# A minibinder against the copper chaperone PCu(A)C

The binder covered a methionine-rich patch of strands, bordered by loops and charged side chains, on the copper chaperone PCu(A)C from Comamonadaceae.

Target sequence: MASLLAICACGLAIAQNVTISKPWARATVQGQKAAGVFMDLSAAVGTRLVSASSPVAAFGQVHTMRMEGDIMKMQALKEGLELPAGKTVELKPGGFHIMLMDLRIPLQKDSTLPLTLVFMDAKGVESRTEITVPVQAMGQAPHTHTSN

Starting binder, 85 residues: MEEIIFKFIVDAEDIKDALDLAFFAFLDNTNLLGLDSDDIKKVKAYVVEENDARLHIENDNSSADFRIKIKQEDDDYIVTVTRLR

Here is the predicted structure of the unmutated complex.
Amino acid sequence: MASLLAICACGLAIAQNVTISKPWARATVQGQKAAGVFMDLSAAVGTRLVSASSPVAAFGQVHTMRMEGDIMKMQALKEGLELPAGKTVELKPGGFHIMLMDLRIPLQKDSTLPLTLVFMDAKGVESRTEITVPVQAMGQAPHTHTSN
Amino acid sequence: MEEIIFKFIVDAEDIKDALDLAFFAFLDNTNLLGLDSDDIKKVKAYVVEENDARLHIENDNSSADFRIKIKQEDDDYIVTVTRLR
Repeated sequence: MASLLAICACGLAIAQNVTISKPWARATVQGQKAAGVFMDLSAAVGTRLVSASSPVAAFGQVHTMRMEGDIMKMQALKEGLELPAGKTVELKPGGFHIMLMDLRIPLQKDSTLPLTLVFMDAKGVESRTEITVPVQAMGQAPHTHTSN
Repeated sequence: MEEIIFKFIVDAEDIKDALDLAFFAFLDNTNLLGLDSDDIKKVKAYVVEENDARLHIENDNSSADFRIKIKQEDDDYIVTVTRLR
């Protein structure tokens, strides 16, 4: 049985050697019922992110979004997101992300939300990790300015 | 004048989920719509019908109104965003 390293810190979580860093979500506006959650994922041993959930929403999905010319395609990754060994996979605006659907409450800036991530390795072994996700202001462009 | 900004194809369970995803996608890509994303001050959303919504966005210098329409074609949800004056 392989040894699992325990990493206990805000913004860092432990699941089958998956490091979760720089988690954040964007505050929602009135009428918004779906929100994205973003982070970096790095797995020492290849695995997959197969699901995500939070009590602030009815359900969560792993999504991809990409521009193909003037057409944007948004798809749920029903088989999960592969995390190749030794590579950082970015979940960022305009790309891969976690989508929280049917929000029960608005996401307010400077608040936090709990998020549960489920990973599955090649042998079908699941692991679960809970993290705390900070909510950032609406209209902030984190890929342009990442102050603090 | 009505101008189509872009279209997207959304994988959703029903039209309400498609609308919610359309709001997310629109708000996630405001810099593609010619708005300065660092200066967004107000966003107001109005749902007219399940497949028809209005969005009003303001920054310090300007405002814009958008229409989001959703049409189901076979198994896909086609979202059209137009800029209203």

All structures and binding effects described here came from computational prediction, not from experiments.

At the outset, the binder's first strand paired with the backbone of target M72 and M74, while its first helix laid L21 and F24 against target M74, M99 and their neighbors. Each round introduced mutations into the template, meaning the best binder so far.

## 1. D17M and D65N

When the binder underwent D17M and D65N, its complex was predicted to form about as readily. Methionine at position 17 rested on target M101 as aspartate had, and binder position 65 made no lasting contact. The template was unchanged.

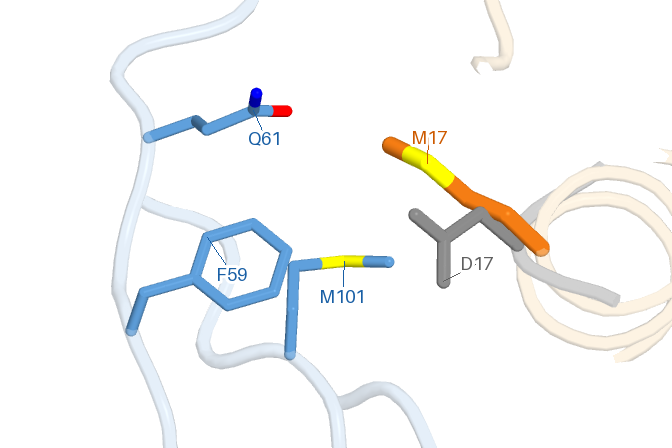
D17M near target F59, Q61 and M101, with the old side chain gray, the new one orange and target residues blue. Only one of the repeated predictions is pictured each time, with dashes for its possible hydrogen bonds; a bond that most other predictions lack is treated as absent in the text.

## 2. F6Y and D28V

With F6Y and D28V, the modelled association seemed to hold. Valine exchanged a salt bridge with target R26 and packing on P93 for contact with target M65, perhaps an even trade. Neither ring at binder position 6 engaged the target steadily. Neither mutation was kept.

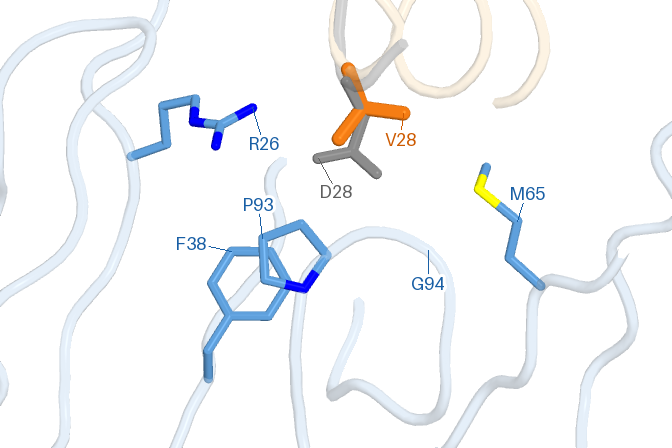
D28V near target R26, M65 and P93.

## 3. D28E and K42I

For the binder carrying D28E and K42I, predicted association was favored over the template. The longer glutamate retained the salt bridge to target R26 but left P93, and binder K16 gained a bridge to target D102. Position 42 had no steady contact, though its contribution could not be separated. Both mutations entered the template.

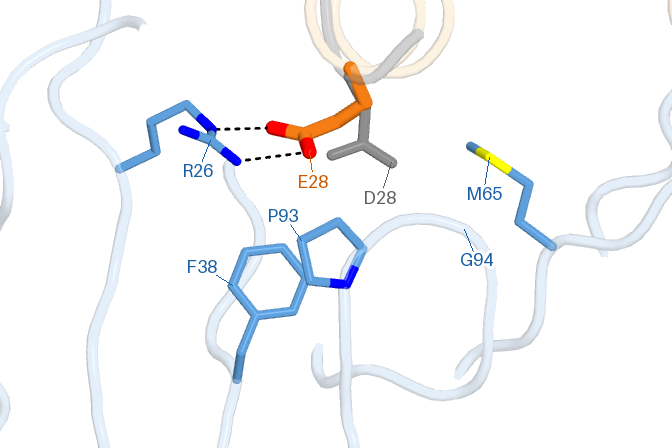
D28E near target R26, F38 and P93.

## 4. L21Y and F24I

In the presence of L21Y and F24I, computed binding appeared greatly diminished. Tyrosine kept leucine's contacts and hydrogen-bonded to target Q61, but isoleucine lost the phenyl ring's contacts with target G36, M65, M74 and H97. A short, branched side chain probably covered this patch poorly. The salt bridges from binder K16 and E28 also vanished, and binder D17 and D20 approached the like-charged target D102. The pair was discarded.

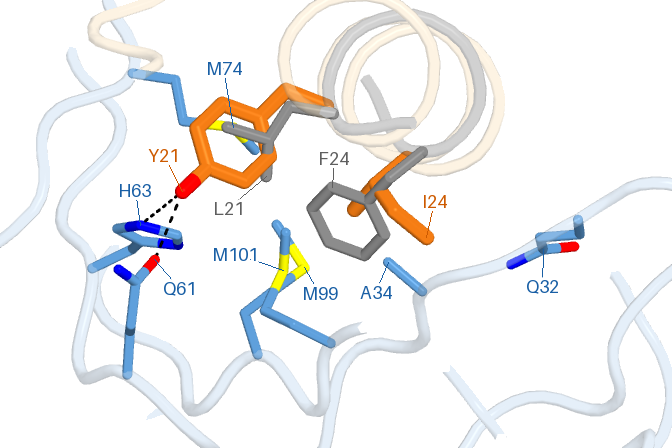
F24I and L21Y near target A34, Q61, M74 and M99.

## 5. I9E and D17E

After I9E and D17E, the complex was expected to form about as readily. Binder E9 kept the strand pairing, which uses backbone atoms, and traded packing on target I71 for a salt bridge with K73. Binder E17 still met target M101, while binder K16 lost its bridge. The template stood.

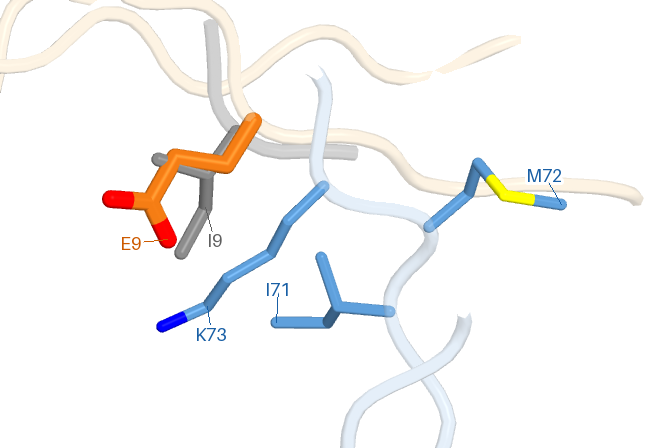
I9E near target I71, M72 and K73.

## 6. K16L and F24H

With K16L and F24H, predicted association deteriorated sharply. The binder could not be placed reliably, so its new contacts were unknown. Leucine removed the charge that had paired with target D102, and the more polar histidine may have suited the methionine patch poorly. Both were dropped.

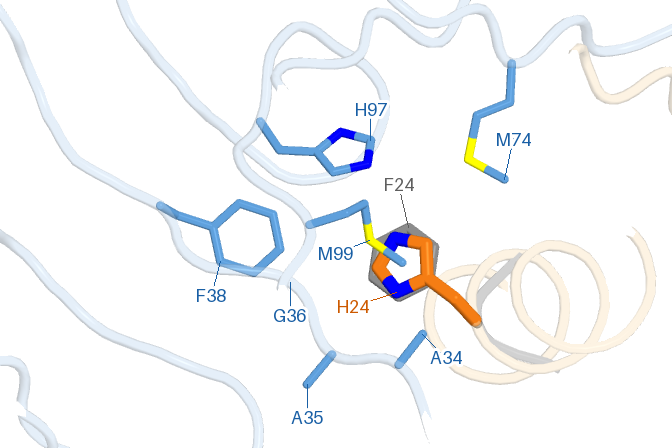
F24H with target A35, G36, M74 and M99.

## 7. L27E and V43E

For the binder carrying L27E and V43E, modelled association was disfavored relative to the template. Binder E27 stayed against target M138 and hydrogen-bonded to Q32, but position 43 lost target V29, and binder F24 lost target A35. Charges may have been costly at these nonpolar contacts, even though binder E28 newly reached target P93 and G94. Neither was retained.

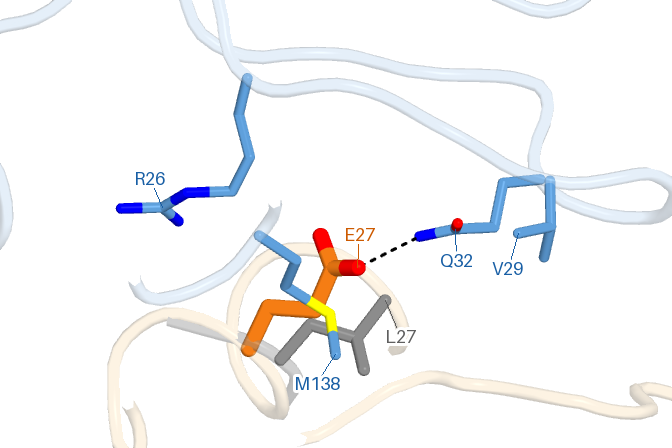
L27E near target V29, Q32 and M138.

## 8. F8M and D11E

In the presence of F8M and D11E, predicted binding appeared enhanced. Methionine took over the ring's contact with target M72. Glutamate preserved the backbone bond to target M74 and added a salt bridge with target K78, plausibly through its longer reach, although neither mutation was tested alone. Both were carried forward.

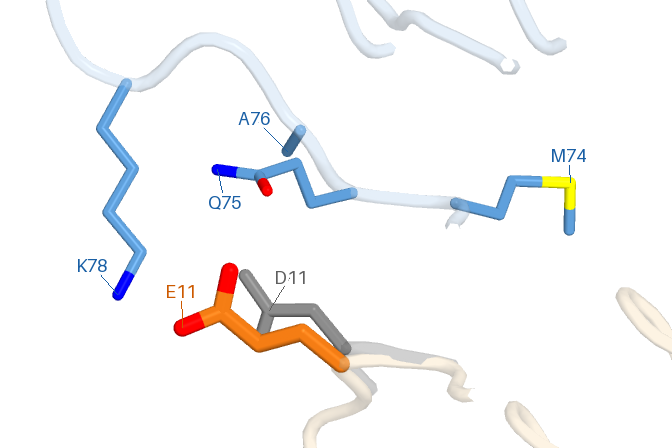
D11E near target M74, Q75 and K78.

## 9. D20S and L27A

When the binder underwent D20S and L27A, its complex was predicted to form less readily. Serine still touched target K33, without a complementary charge, and alanine kept target M138 but lost Q32. Binder L21 and F24 lost target H63 and M65, respectively. New contacts with target F38 and M138 apparently did not compensate, and the template remained.

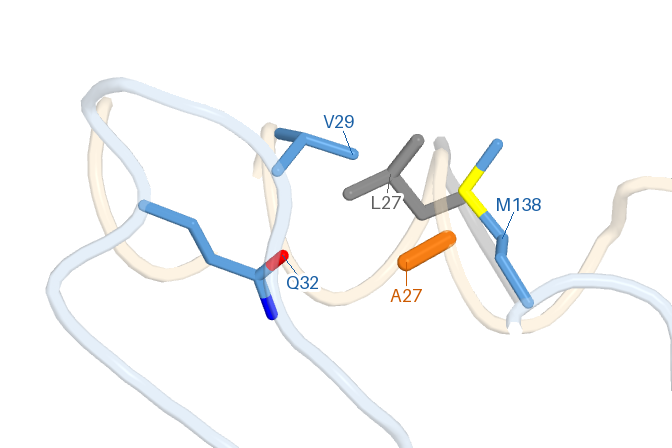
L27A near target V29, Q32 and M138.

## 10. E28P and V43A

With E28P and V43A, computed association seemed to hold. Alanine still met target V29, but proline gave up the bridge to target R26, and binder F23 and N29 lost target V29 and M72, respectively. The contacts did not explain this tolerance, especially as proline usually strains a helix. The pair was not adopted.

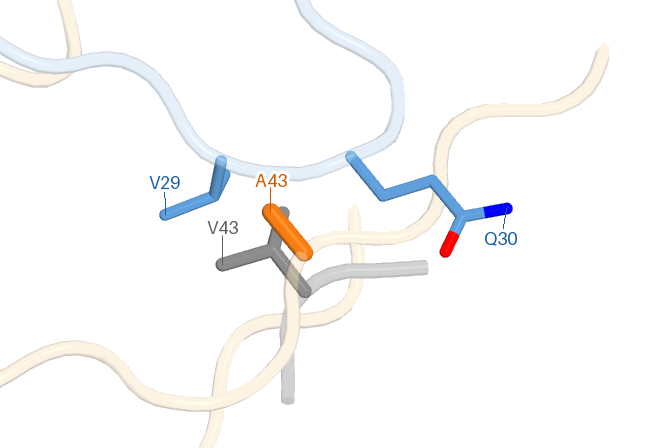
V43A near target V29 and Q30, with the old binder overlaid on the new pose.

## 11. F24Y and T30R

For the binder carrying F24Y and T30R, association was predicted to be favored over the template. Tyrosine kept an aromatic ring on target A34, A35, G36, M74 and M99, though it left M65 and H97. Where threonine had made no steady contact, arginine lay against target M138 and hydrogen-bonded to its backbone, perhaps outweighing repulsion from target R26. Either mutation could have driven the gain, and both joined the template.

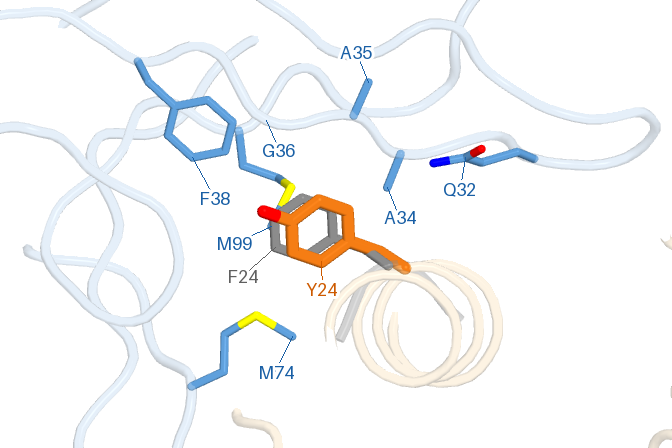
F24Y near target A34, A35, G36, M74 and M99.

## 12. A25I and D38E

In the presence of A25I and D38E, modelled binding appeared diminished. Isoleucine pressed against target M65 and M74, whereas alanine had only grazed M74. Binder M8 and E11 lost packing on target M74 and Q75, suggesting that the bulk disturbed the first strand. Position 38 skimmed target G139 in both forms. Both mutations were discarded.

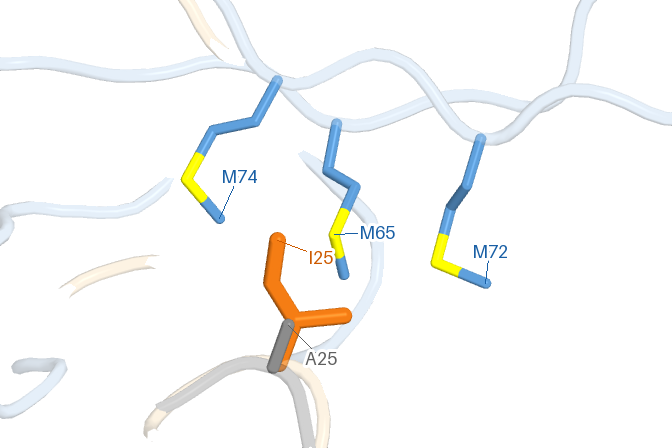
A25I near target M65, M72 and M74.

## 13. V10I and R85L

Following V10I and R85L, the complex was expected to form about as readily. Isoleucine sat on target M74 as valine had, and position 85 stayed unengaged. Binder R30 traded its hydrogen bond for contact with target G139. The template did not change.

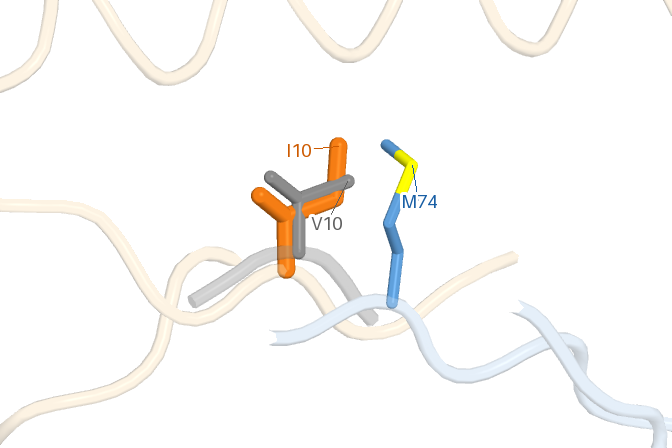
V10I near target M74.

## 14. N31Q and D39N

With N31Q and D39N, the predicted association seemed to deteriorate. Neither position touched the target consistently before or after, so the contacts offered no explanation. The template was kept.

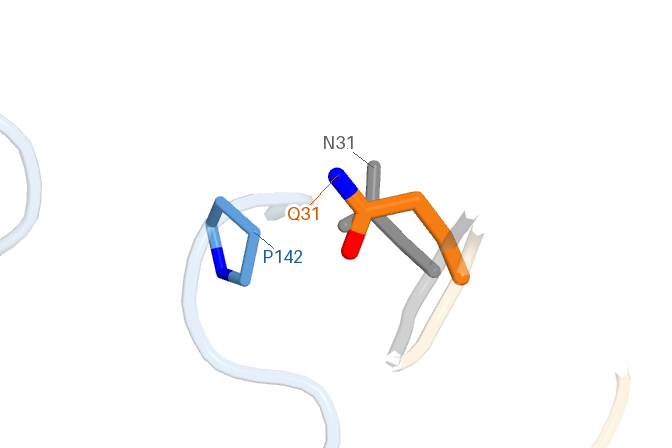
N31Q with target P142.

## 15. M8L and I9V

For the binder carrying M8L and I9V, computed association was on par with the template. Leucine reproduced the packing on target M72 and M74, while the smaller valine lost target I71 but preserved the strand pairing. Neither was carried forward.

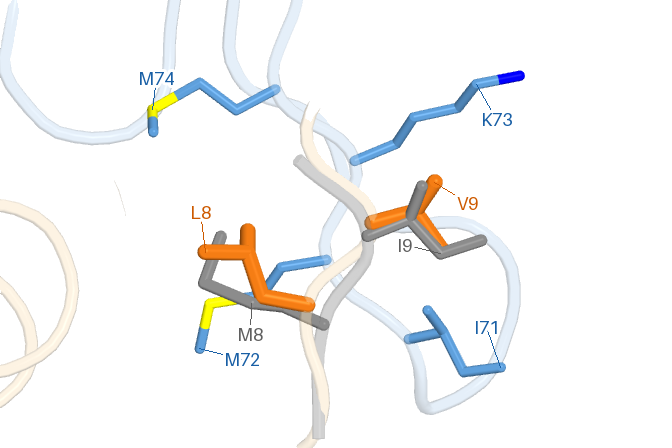
I9V and M8L near target I71, M72, K73 and M74.

## 16. D17G and R30H

In the presence of D17G and R30H, predicted binding appeared diminished. Glycine scarcely reached target M101 and may have loosened the helix. Histidine, shorter than arginine, lost the hydrogen bond and most contact with target M138. Binder M8 also left target M74. The pair was rejected.

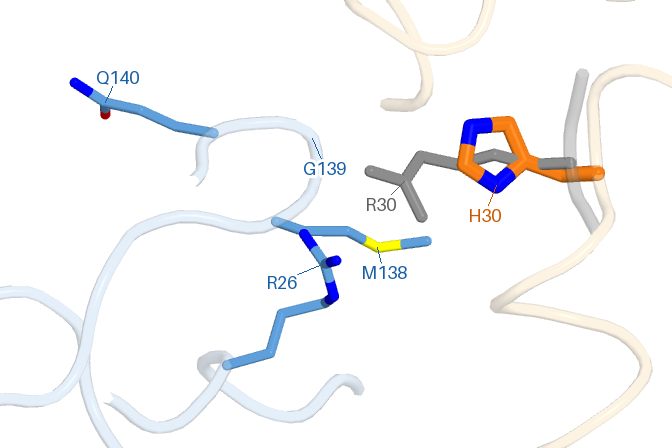
R30H near target R26, M138 and G139.

## The final design and what the predictions favored

The best design emerged from round 11. It carried F8M, D11E, F24Y, D28E, T30R and K42I, and was predicted to bind far better than the start, with a confidently modelled interface.

Final binder: MEEIIFKMIVEAEDIKDALDLAFYAFLENRNLLGLDSDDIKIVKAYVVEENDARLHIENDNSSADFRIKIKQEDDDYIVTVTRLR

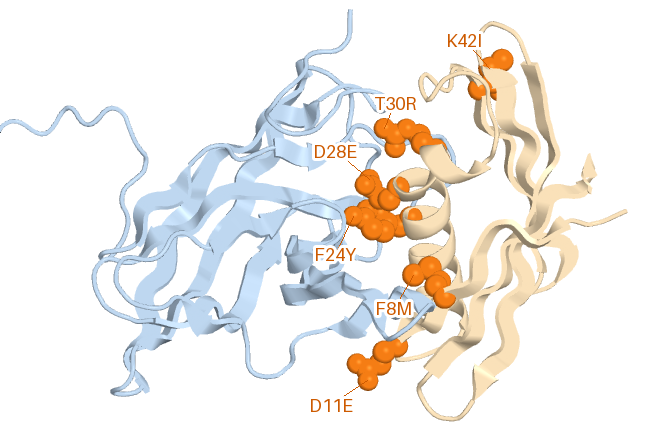
The final complex, with the target pale blue, the binder pale orange and side chains that differ from the start as orange spheres.

The predictions favored a binder strand paired with target M72 and M74 through positions 9 and 11, with nonpolar side chains at 8 and 10. Position 9 tolerated varied chemistry. Glutamate at 11 accompanied a gain, although its bridge to target K78 was absent from the final model.

On the binder helix, they favored leucine at 21 and phenylalanine or tyrosine at 24 over the methionine patch, with leucine at 27 and arginine at 30 reaching target M138. A small nonpolar residue at binder position 43 suited target V29. Salt bridges from binder K16 and E28 lined the rim, but each could be lost without a clear penalty.

The predictions argued most strongly against isoleucine or histidine at 24, and also against charge or truncation at 27, bulk at 25, charge at 43, and glycine at 17 with histidine at 30. Because every mutation came with a partner, these single-position preferences remained inferences.